# A nanobody against a DUF1844 domain-containing protein

## The starting design

The starting design is a 123-residue nanobody that sits against a helical surface of its target, a DUF1844 domain-containing protein from a Planctomycetota bacterium.

Target sequence: MSEEKKQEEPSEELQAQPTSEAAESKAAESKEGGNPHTPNMAPPPVDFKLFIEGFVGQALVALGKIPHPISGKTSVELPWARYFIDILGMLEDKTAGNLDKETASLLESRLTMLRMTYVDMQK

Starting design: QVQLVETGGGLVQAGGSLRLSCAASGSNFTVLIMGWFRQAPGKEREFVATIKMSSGSAYYADSVKGRFTISRDNGKNMVYLQMHSLKPEDTAIYYCAALVILRSRKSPEDAYWGQGTQVTVSS

Backbone model:
């Protein structure tokens, strides 16, 4: 195996990363005002509530209750709504007995609300 | 396969009380949630209250909080809506709805609706 290709690898592109770093820094600053992807320098902590709320949000988008975060459009996609609701149902089942009271209540209330909303939209 | 039947509607004076009942009947099903929606003439159907059948956890629309109480008898697949301090704006057809799992199909959750019961609140 020839290791000469590693030496010909443009290590000089590593210096282009400082330019990319500057661009990323500027993008970070421009997003500081409200973009959910506005960076902090470390990833957020792992948080089961935030994980749950992500699926709740996707279900609400698919139910047409909030706009899609990228397109800004509101539409009803019942098969997708069902999919995200079923994921939350599975998470409730798989985590039963392993959540603190507040987190278990949150999951239960979100799931029950989504299920009843789905019922209302299914004719 | 599953039928929902509402009872308890009628005419009542403002400030009065009514209790609605709904029974889910049929075979080879499990009820996940039951709840109530209402529709006034010329208006969209709106959510009133829902209850998770296994836990008894209840959730309400803001317009009825503190005045309405939903409860269930899980052994009988029944749900009740106790309505107090009724107002003319509570006048509507009240529909029972349920989300169930049909054992025979091992299938996705299905929604069922009752025929509705009229509640009229005179001023």
């Amino acid at each position: 195996m020839s290791e000469e290709k590693k030496q010909e690898e443009p290590s000089e592109e590593l210096q282009a990363q400082p330019t990319s770093e500057a661009a990323e820094s500027k993008a970070a600053e421009s997003k500081e005002g409200g973009n959910p992807h506005t960076p902090n320098m470390a990833p957020p902590p792992v948080d089961f509530k935030l994980f749950i709320e992500g699926f709740v949000g996707q279900a609400l988008v698919a139910l047409g209750k909030i706009p899609h975060p990228i397109s800004g459009k509101t539409s009803v996609e019942l098969p997708w709504a069902r999919y995200f609701i079923d994921i939350l149902g599975m998470l409730e089942d798989k985590t039963a007995g392993n959540l603190d009271k507040e987190t278990a209540s949150l999951l239960e209330s979100r799931l029950t609300m989504l299920r009843m909303t789905y019922v209302d939209m299914q004719k | 396969q599953v039928q929902l039947v509402e009872t308890g509607g009628g005419l009542v004076q403002a400030g009065g009380s009514l209790r609605l009942s709904c029974a889910a009947s049929g075979s080879n099903f499990t009820v996940l949630i039951m709840g109530w929606f209402r529709q006034a003439p010329g208006k969209e159907r709106e959510f009133v209250a829902t209850i998770k059948m296994s836990s008894g956890s209840a959730y309400y629309a803001d317009s009825v909080k503190g005045r309405f109480t939903i409860s269930r008898d899980n052994g009988k697949n029944m749900v009740y809506l106790q309505m107090h301090s009724l107002k003319p704006e509570d006048t509507a057809i009240y529909y029972c709805a349920a989300l169930v799992i049909l054992r025979s199909r091992k299938s996705p959750e299905d929604a069922y609706w009752g025929q509705g019961t009229q509640v009229t609140v005179s001023s």

Residues are numbered sequentially along each chain, not by an antibody scheme. All structures and outcomes described here come from computation, and no affinity has been measured.

The binder's I33, F37, F47 and T50 gather around target M116, while its L99, A111 and W113 cover target V119. Polar contacts surround this hydrophobic centre. Framework R45 forms a salt bridge with target D120, CDR2 meets target E92 and E108, and CDR3 reaches target R82 and R115. Each mutant is made from, and compared with, the parent, meaning the best design up to that point.

## The CDR3 base and the polar rim

Binder A97, at the base of CDR3, only grazes target V119. With A97->M, predicted affinity is much lower. The mutant cannot be placed reliably on the target, which may mean that a long side chain has no room here.

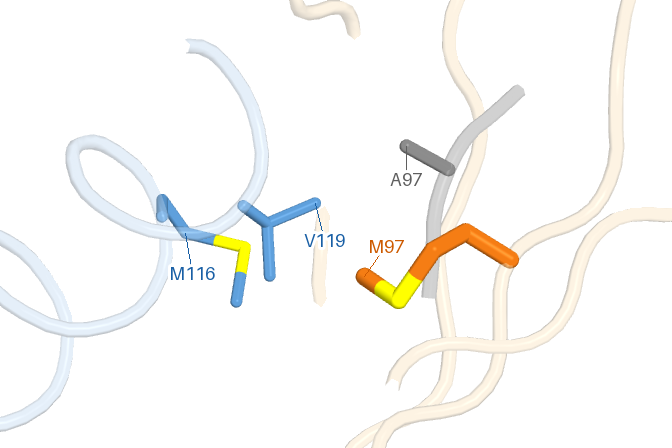
A97->M near target M116 and V119, with the old side chain gray, the new one orange and target residues blue. Throughout, dashed lines are the polar contacts of just the one model drawn; only those that persist from model to model count as bonds in the text.

In CDR2, S55->I replaces a serine that hydrogen-bonds to target E108. This substitution is expected to hurt badly, and no dependable binding geometry emerges. Isoleucine has no hydroxyl and probably leaves the carboxylate facing a bulky, nonpolar neighbour.

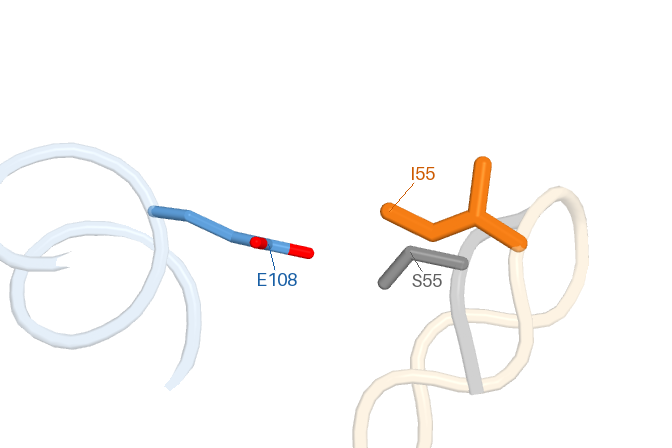
S55->I beside target E108.

The substitution E109->L alters a CDR3 glutamate that forms a salt bridge with target R115, lies near the like charge of target D86, and hydrogen-bonds through its backbone to target R82. Predicted binding is weaker. Leucine rests against R82, but both polar links disappear, as does the packing of binder P108 on R82. A purely nonpolar side chain may suit this charged patch poorly.

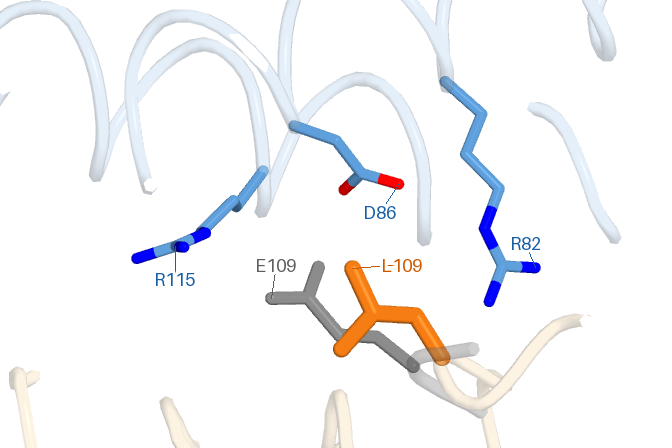
E109->L among target R82, D86 and R115.

Binder A111 lies against target V119 and Q122, and A111->L enlarges it. The mutant is expected to be a much weaker binder. Its position on the target is uncertain, plausibly because leucine overfills a space that fits a methyl group.

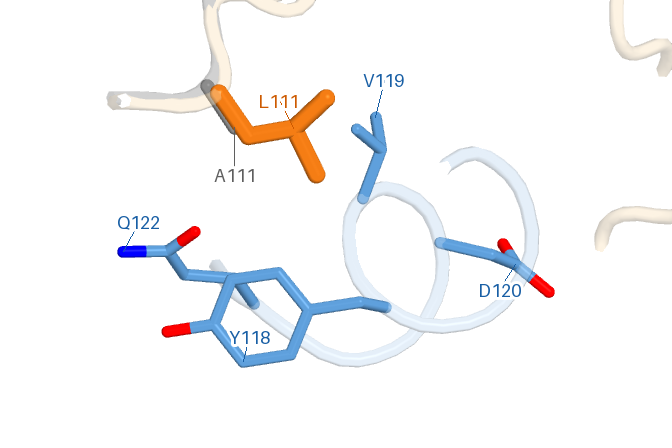
A111->L with target Y118, V119, D120 and Q122.

K52->M removes the charge from a CDR2 lysine that forms salt bridges with target E92 and E108. The change is predicted to diminish binding. Methionine lies along target E108 and T112, while binder P108 loses its packing and binder E109 its backbone hydrogen bond at target R82. Nonpolar contact apparently cannot replace a positive charge between two acids.

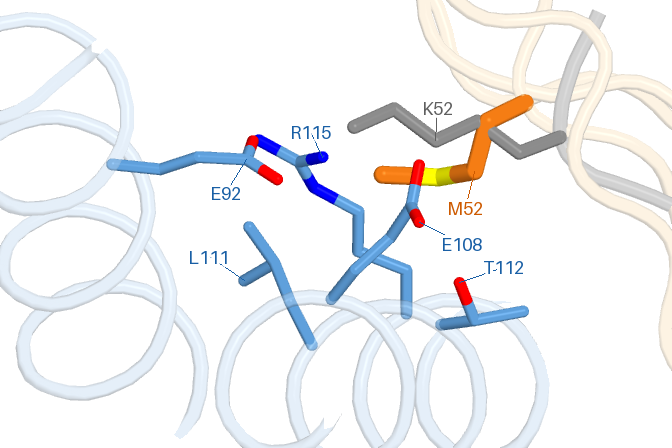
K52->M with target E92, E108 and T112.

E109->Y puts an aromatic ring in place of the binder glutamate that pairs with target R115 and sits close to target D86. Predicted affinity is higher, and this mutant becomes the parent. Tyrosine keeps the backbone bond to target R82, packs against target R82, D86 and Y118, and hydrogen-bonds to D86. Binder F47 and Y59 also gain contact with target M113. Giving D86 a hydrogen-bond partner may contribute, although the contacts alone do not establish the cause.

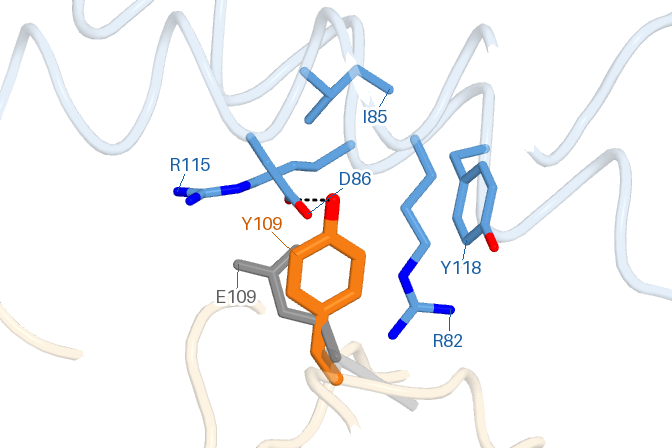
E109->Y among target R82, D86, R115 and Y118.

## Around target E108 and D86

Binder S57 hydrogen-bonds to target E108, and S57->Q exchanges it for a longer polar residue. Predicted binding is much weaker. Glutamine touches E108 without bonding to it, and binder Y59 trades the hydrogen bond it makes to E108 in the parent for one to the backbone of target S109. The extra length seems to upset the arrangement of donors around the carboxylate.

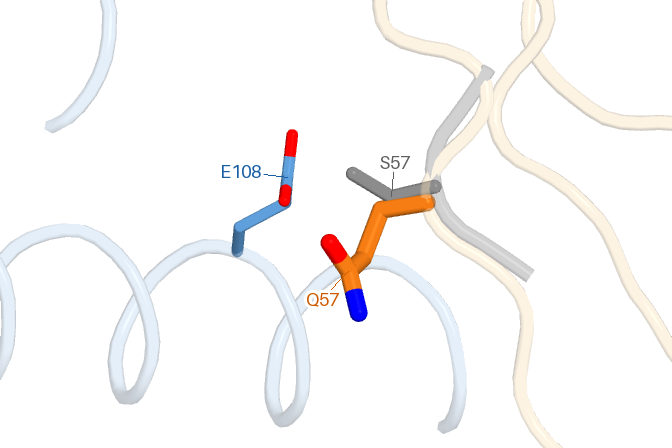
S57->Q beside target E108.

Y109->D removes the binder tyrosine that contacts target R82, D86 and Y118. Predicted affinity is essentially unchanged, and the parent keeps Y109. Aspartate makes no persistent contact with the target, so the contacts do not explain the result. It cautions against treating the tyrosine's interactions as essential, or crediting its earlier gain simply to the removal of a negative charge.

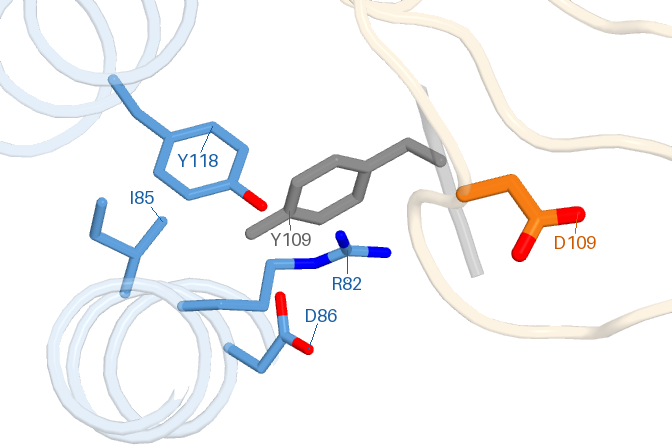
Y109->D with target R82, I85, D86 and Y118.

With S57->D, an acid replaces the binder hydroxyl that bonds to target E108. This is predicted to diminish binding sharply. No trustworthy complex is obtained, and repulsion between neighbouring carboxylates is a likely cause.

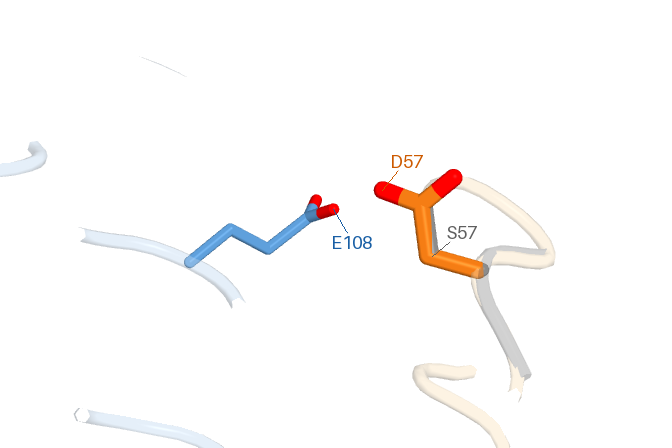
S57->D next to target E108.

## CDR3 over target V119

Binder L99 rests on target R115 and V119. The L99->W mutant is expected to be a far weaker binder, and the model finds no convincing placement for it. The indole ring is probably too large to fit between the loop and the target helix.

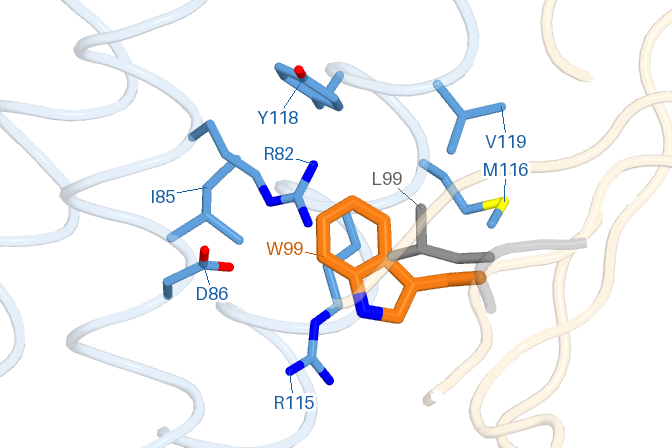
L99->W with nearby target residues, including R115, M116, Y118 and V119.

A111->E introduces a charge at the binder alanine that touches target V119 and Q122. Predicted affinity is much lower, with no well-defined binding mode. As with leucine, size may be the difficulty, compounded here by the cost of burying a carboxylate beside valine.

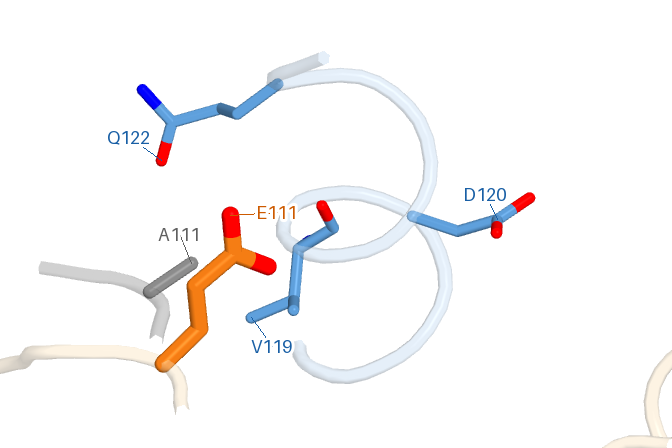
A111->E near target V119, D120 and Q122.

Binder A98 makes only marginal contact with target V119. The substitution A98->D is expected to hurt severely and leaves the docking unresolved. With so little direct contact at stake, the effect may arise from a disturbance of the nanobody's own structure at the base of CDR3.

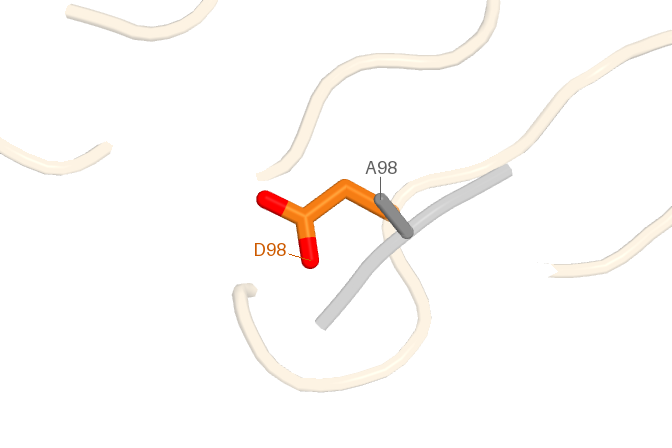
A98->D, with no target residue close enough to be drawn.

L99->V shortens the binder leucine that lies across target R115 and V119. Predicted binding is far weaker. Valine retains V119 but no longer reaches R115, and the nanobody shifts. Binder I33 and T50 now meet target T112, while binder F47 leaves target M113 and binder A111 leaves target Q122. Together with the tryptophan result, this suggests that the site needs leucine's particular size and shape.

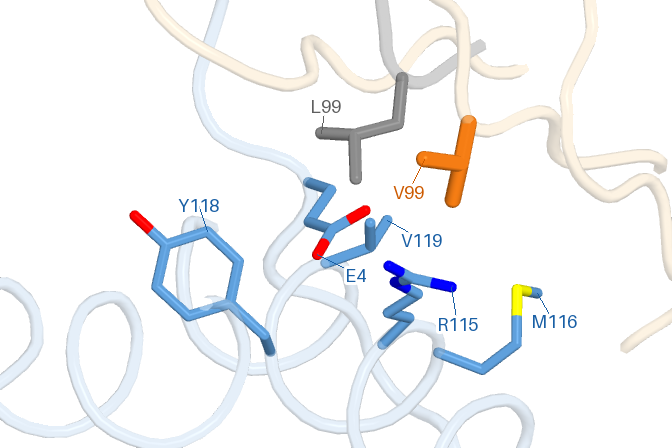
L99->V with target R115, M116, Y118 and V119.

A111->L is made again, now in the parent carrying Y109, where the alanine still meets target V119 and Q122. Predicted affinity is again much lower, and the arrangement of the complex is uncertain. The apparent lack of space holds in both backgrounds.

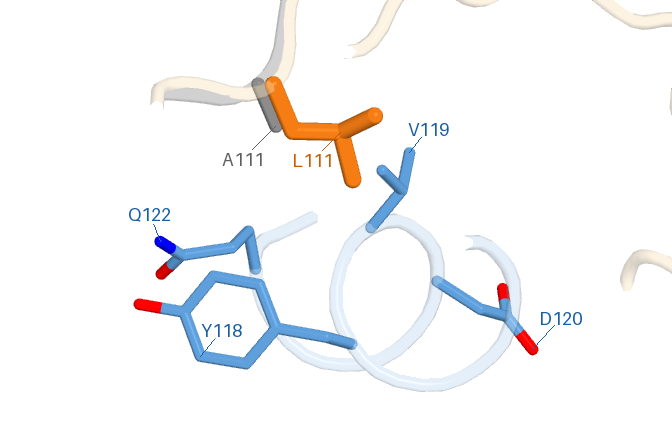
A111->L beside target Y118, V119, D120 and Q122.

A98->L places a larger hydrophobic residue at the binder position that just brushes target V119. It is predicted to diminish binding greatly, and no reliable orientation is found. Since a charged and a nonpolar replacement fare alike, alanine's small size is probably what matters.

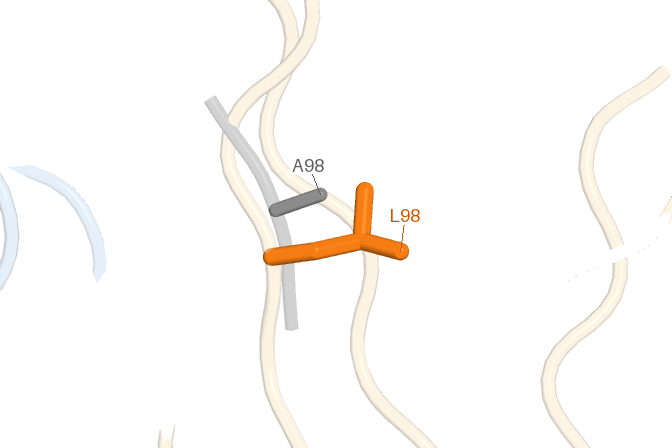
A98->L, with no target residue near enough to show.

## The CDR3 flanks and the CDR2 edge

In the parent, binder P108 lightly touches target R82. P108->I leaves predicted binding about the same, and proline is retained. Isoleucine makes a similarly glancing contact, suggesting that this peripheral site depends little on the proline ring.

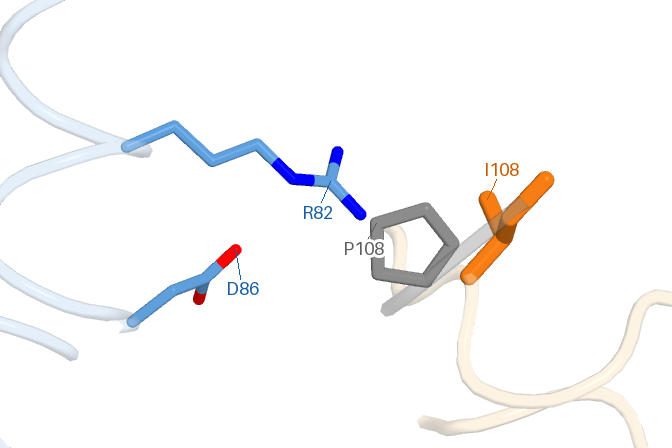
P108->I near target R82 and D86.

V100->I lengthens a CDR3 residue that has no lasting contact with the target. The substitution is expected to help and is carried forward alongside Y109. Isoleucine has no lasting contact either, so the interface offers no direct explanation, though better packing within the loop is possible.

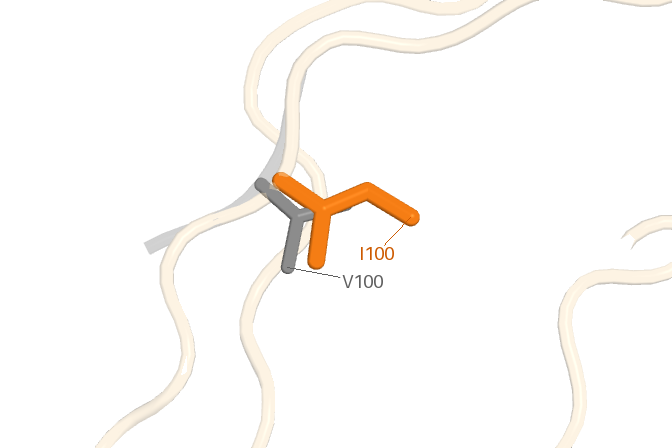
V100->I, with no target residue within drawing range.

S57->N places a short amide where the binder serine hydrogen-bonds to target E108. It is predicted to boost binding and is kept. Asparagine preserves the hydrogen bond and also packs against E108. It plausibly offers a neutral donor at a suitable distance, whereas glutamine is too long and aspartate brings a repelling charge.

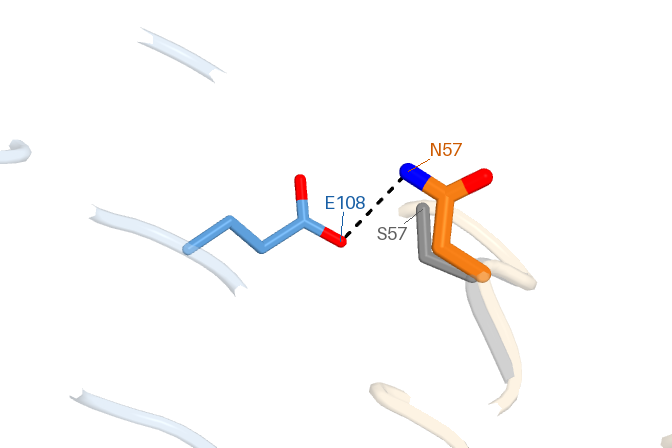
S57->N beside target E108.

## The interface as a whole

The best design combines S57->N, V100->I and E109->Y. Its predicted affinity is much higher than that of the starting design, and its interface is modelled with confidence.

Final design: QVQLVETGGGLVQAGGSLRLSCAASGSNFTVLIMGWFRQAPGKEREFVATIKMSSGNAYYADSVKGRFTISRDNGKNMVYLQMHSLKPEDTAIYYCAALIILRSRKSPYDAYWGQGTQVTVSS

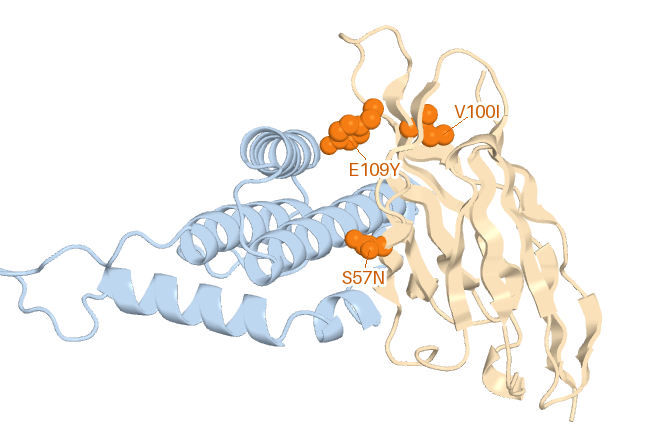
The whole final complex, with the target pale blue, the binder pale orange and side chains that differ from the start as orange spheres.

The predictions favor a closely fitted hydrophobic centre over target M116 and V119. Binder I33, F37, F47, T50 and W113 supply much of it, with R45 pairing with target D120 alongside, although none of these is varied here. Leucine is preferred at binder position 99 and alanine at 97, 98 and 111.

At the acidic patch formed by target E92 and E108, the predictions favor a positive charge at binder position 52 and short, neutral hydrogen-bond donors at 55 and 57, supported by binder Y59. The edge near target R82 and D86 is more permissive. Binder position 109 does about equally well with tyrosine or aspartate, and 108 accepts isoleucine as well as proline. Isoleucine at binder position 100 appears to help indirectly.

For predicted binding, the binder changes to avoid are added bulk or charge at the three alanines, a larger or smaller residue at 99, nonpolar aliphatic side chains at 52, 55 or 109, and a long or acidic side chain at 57.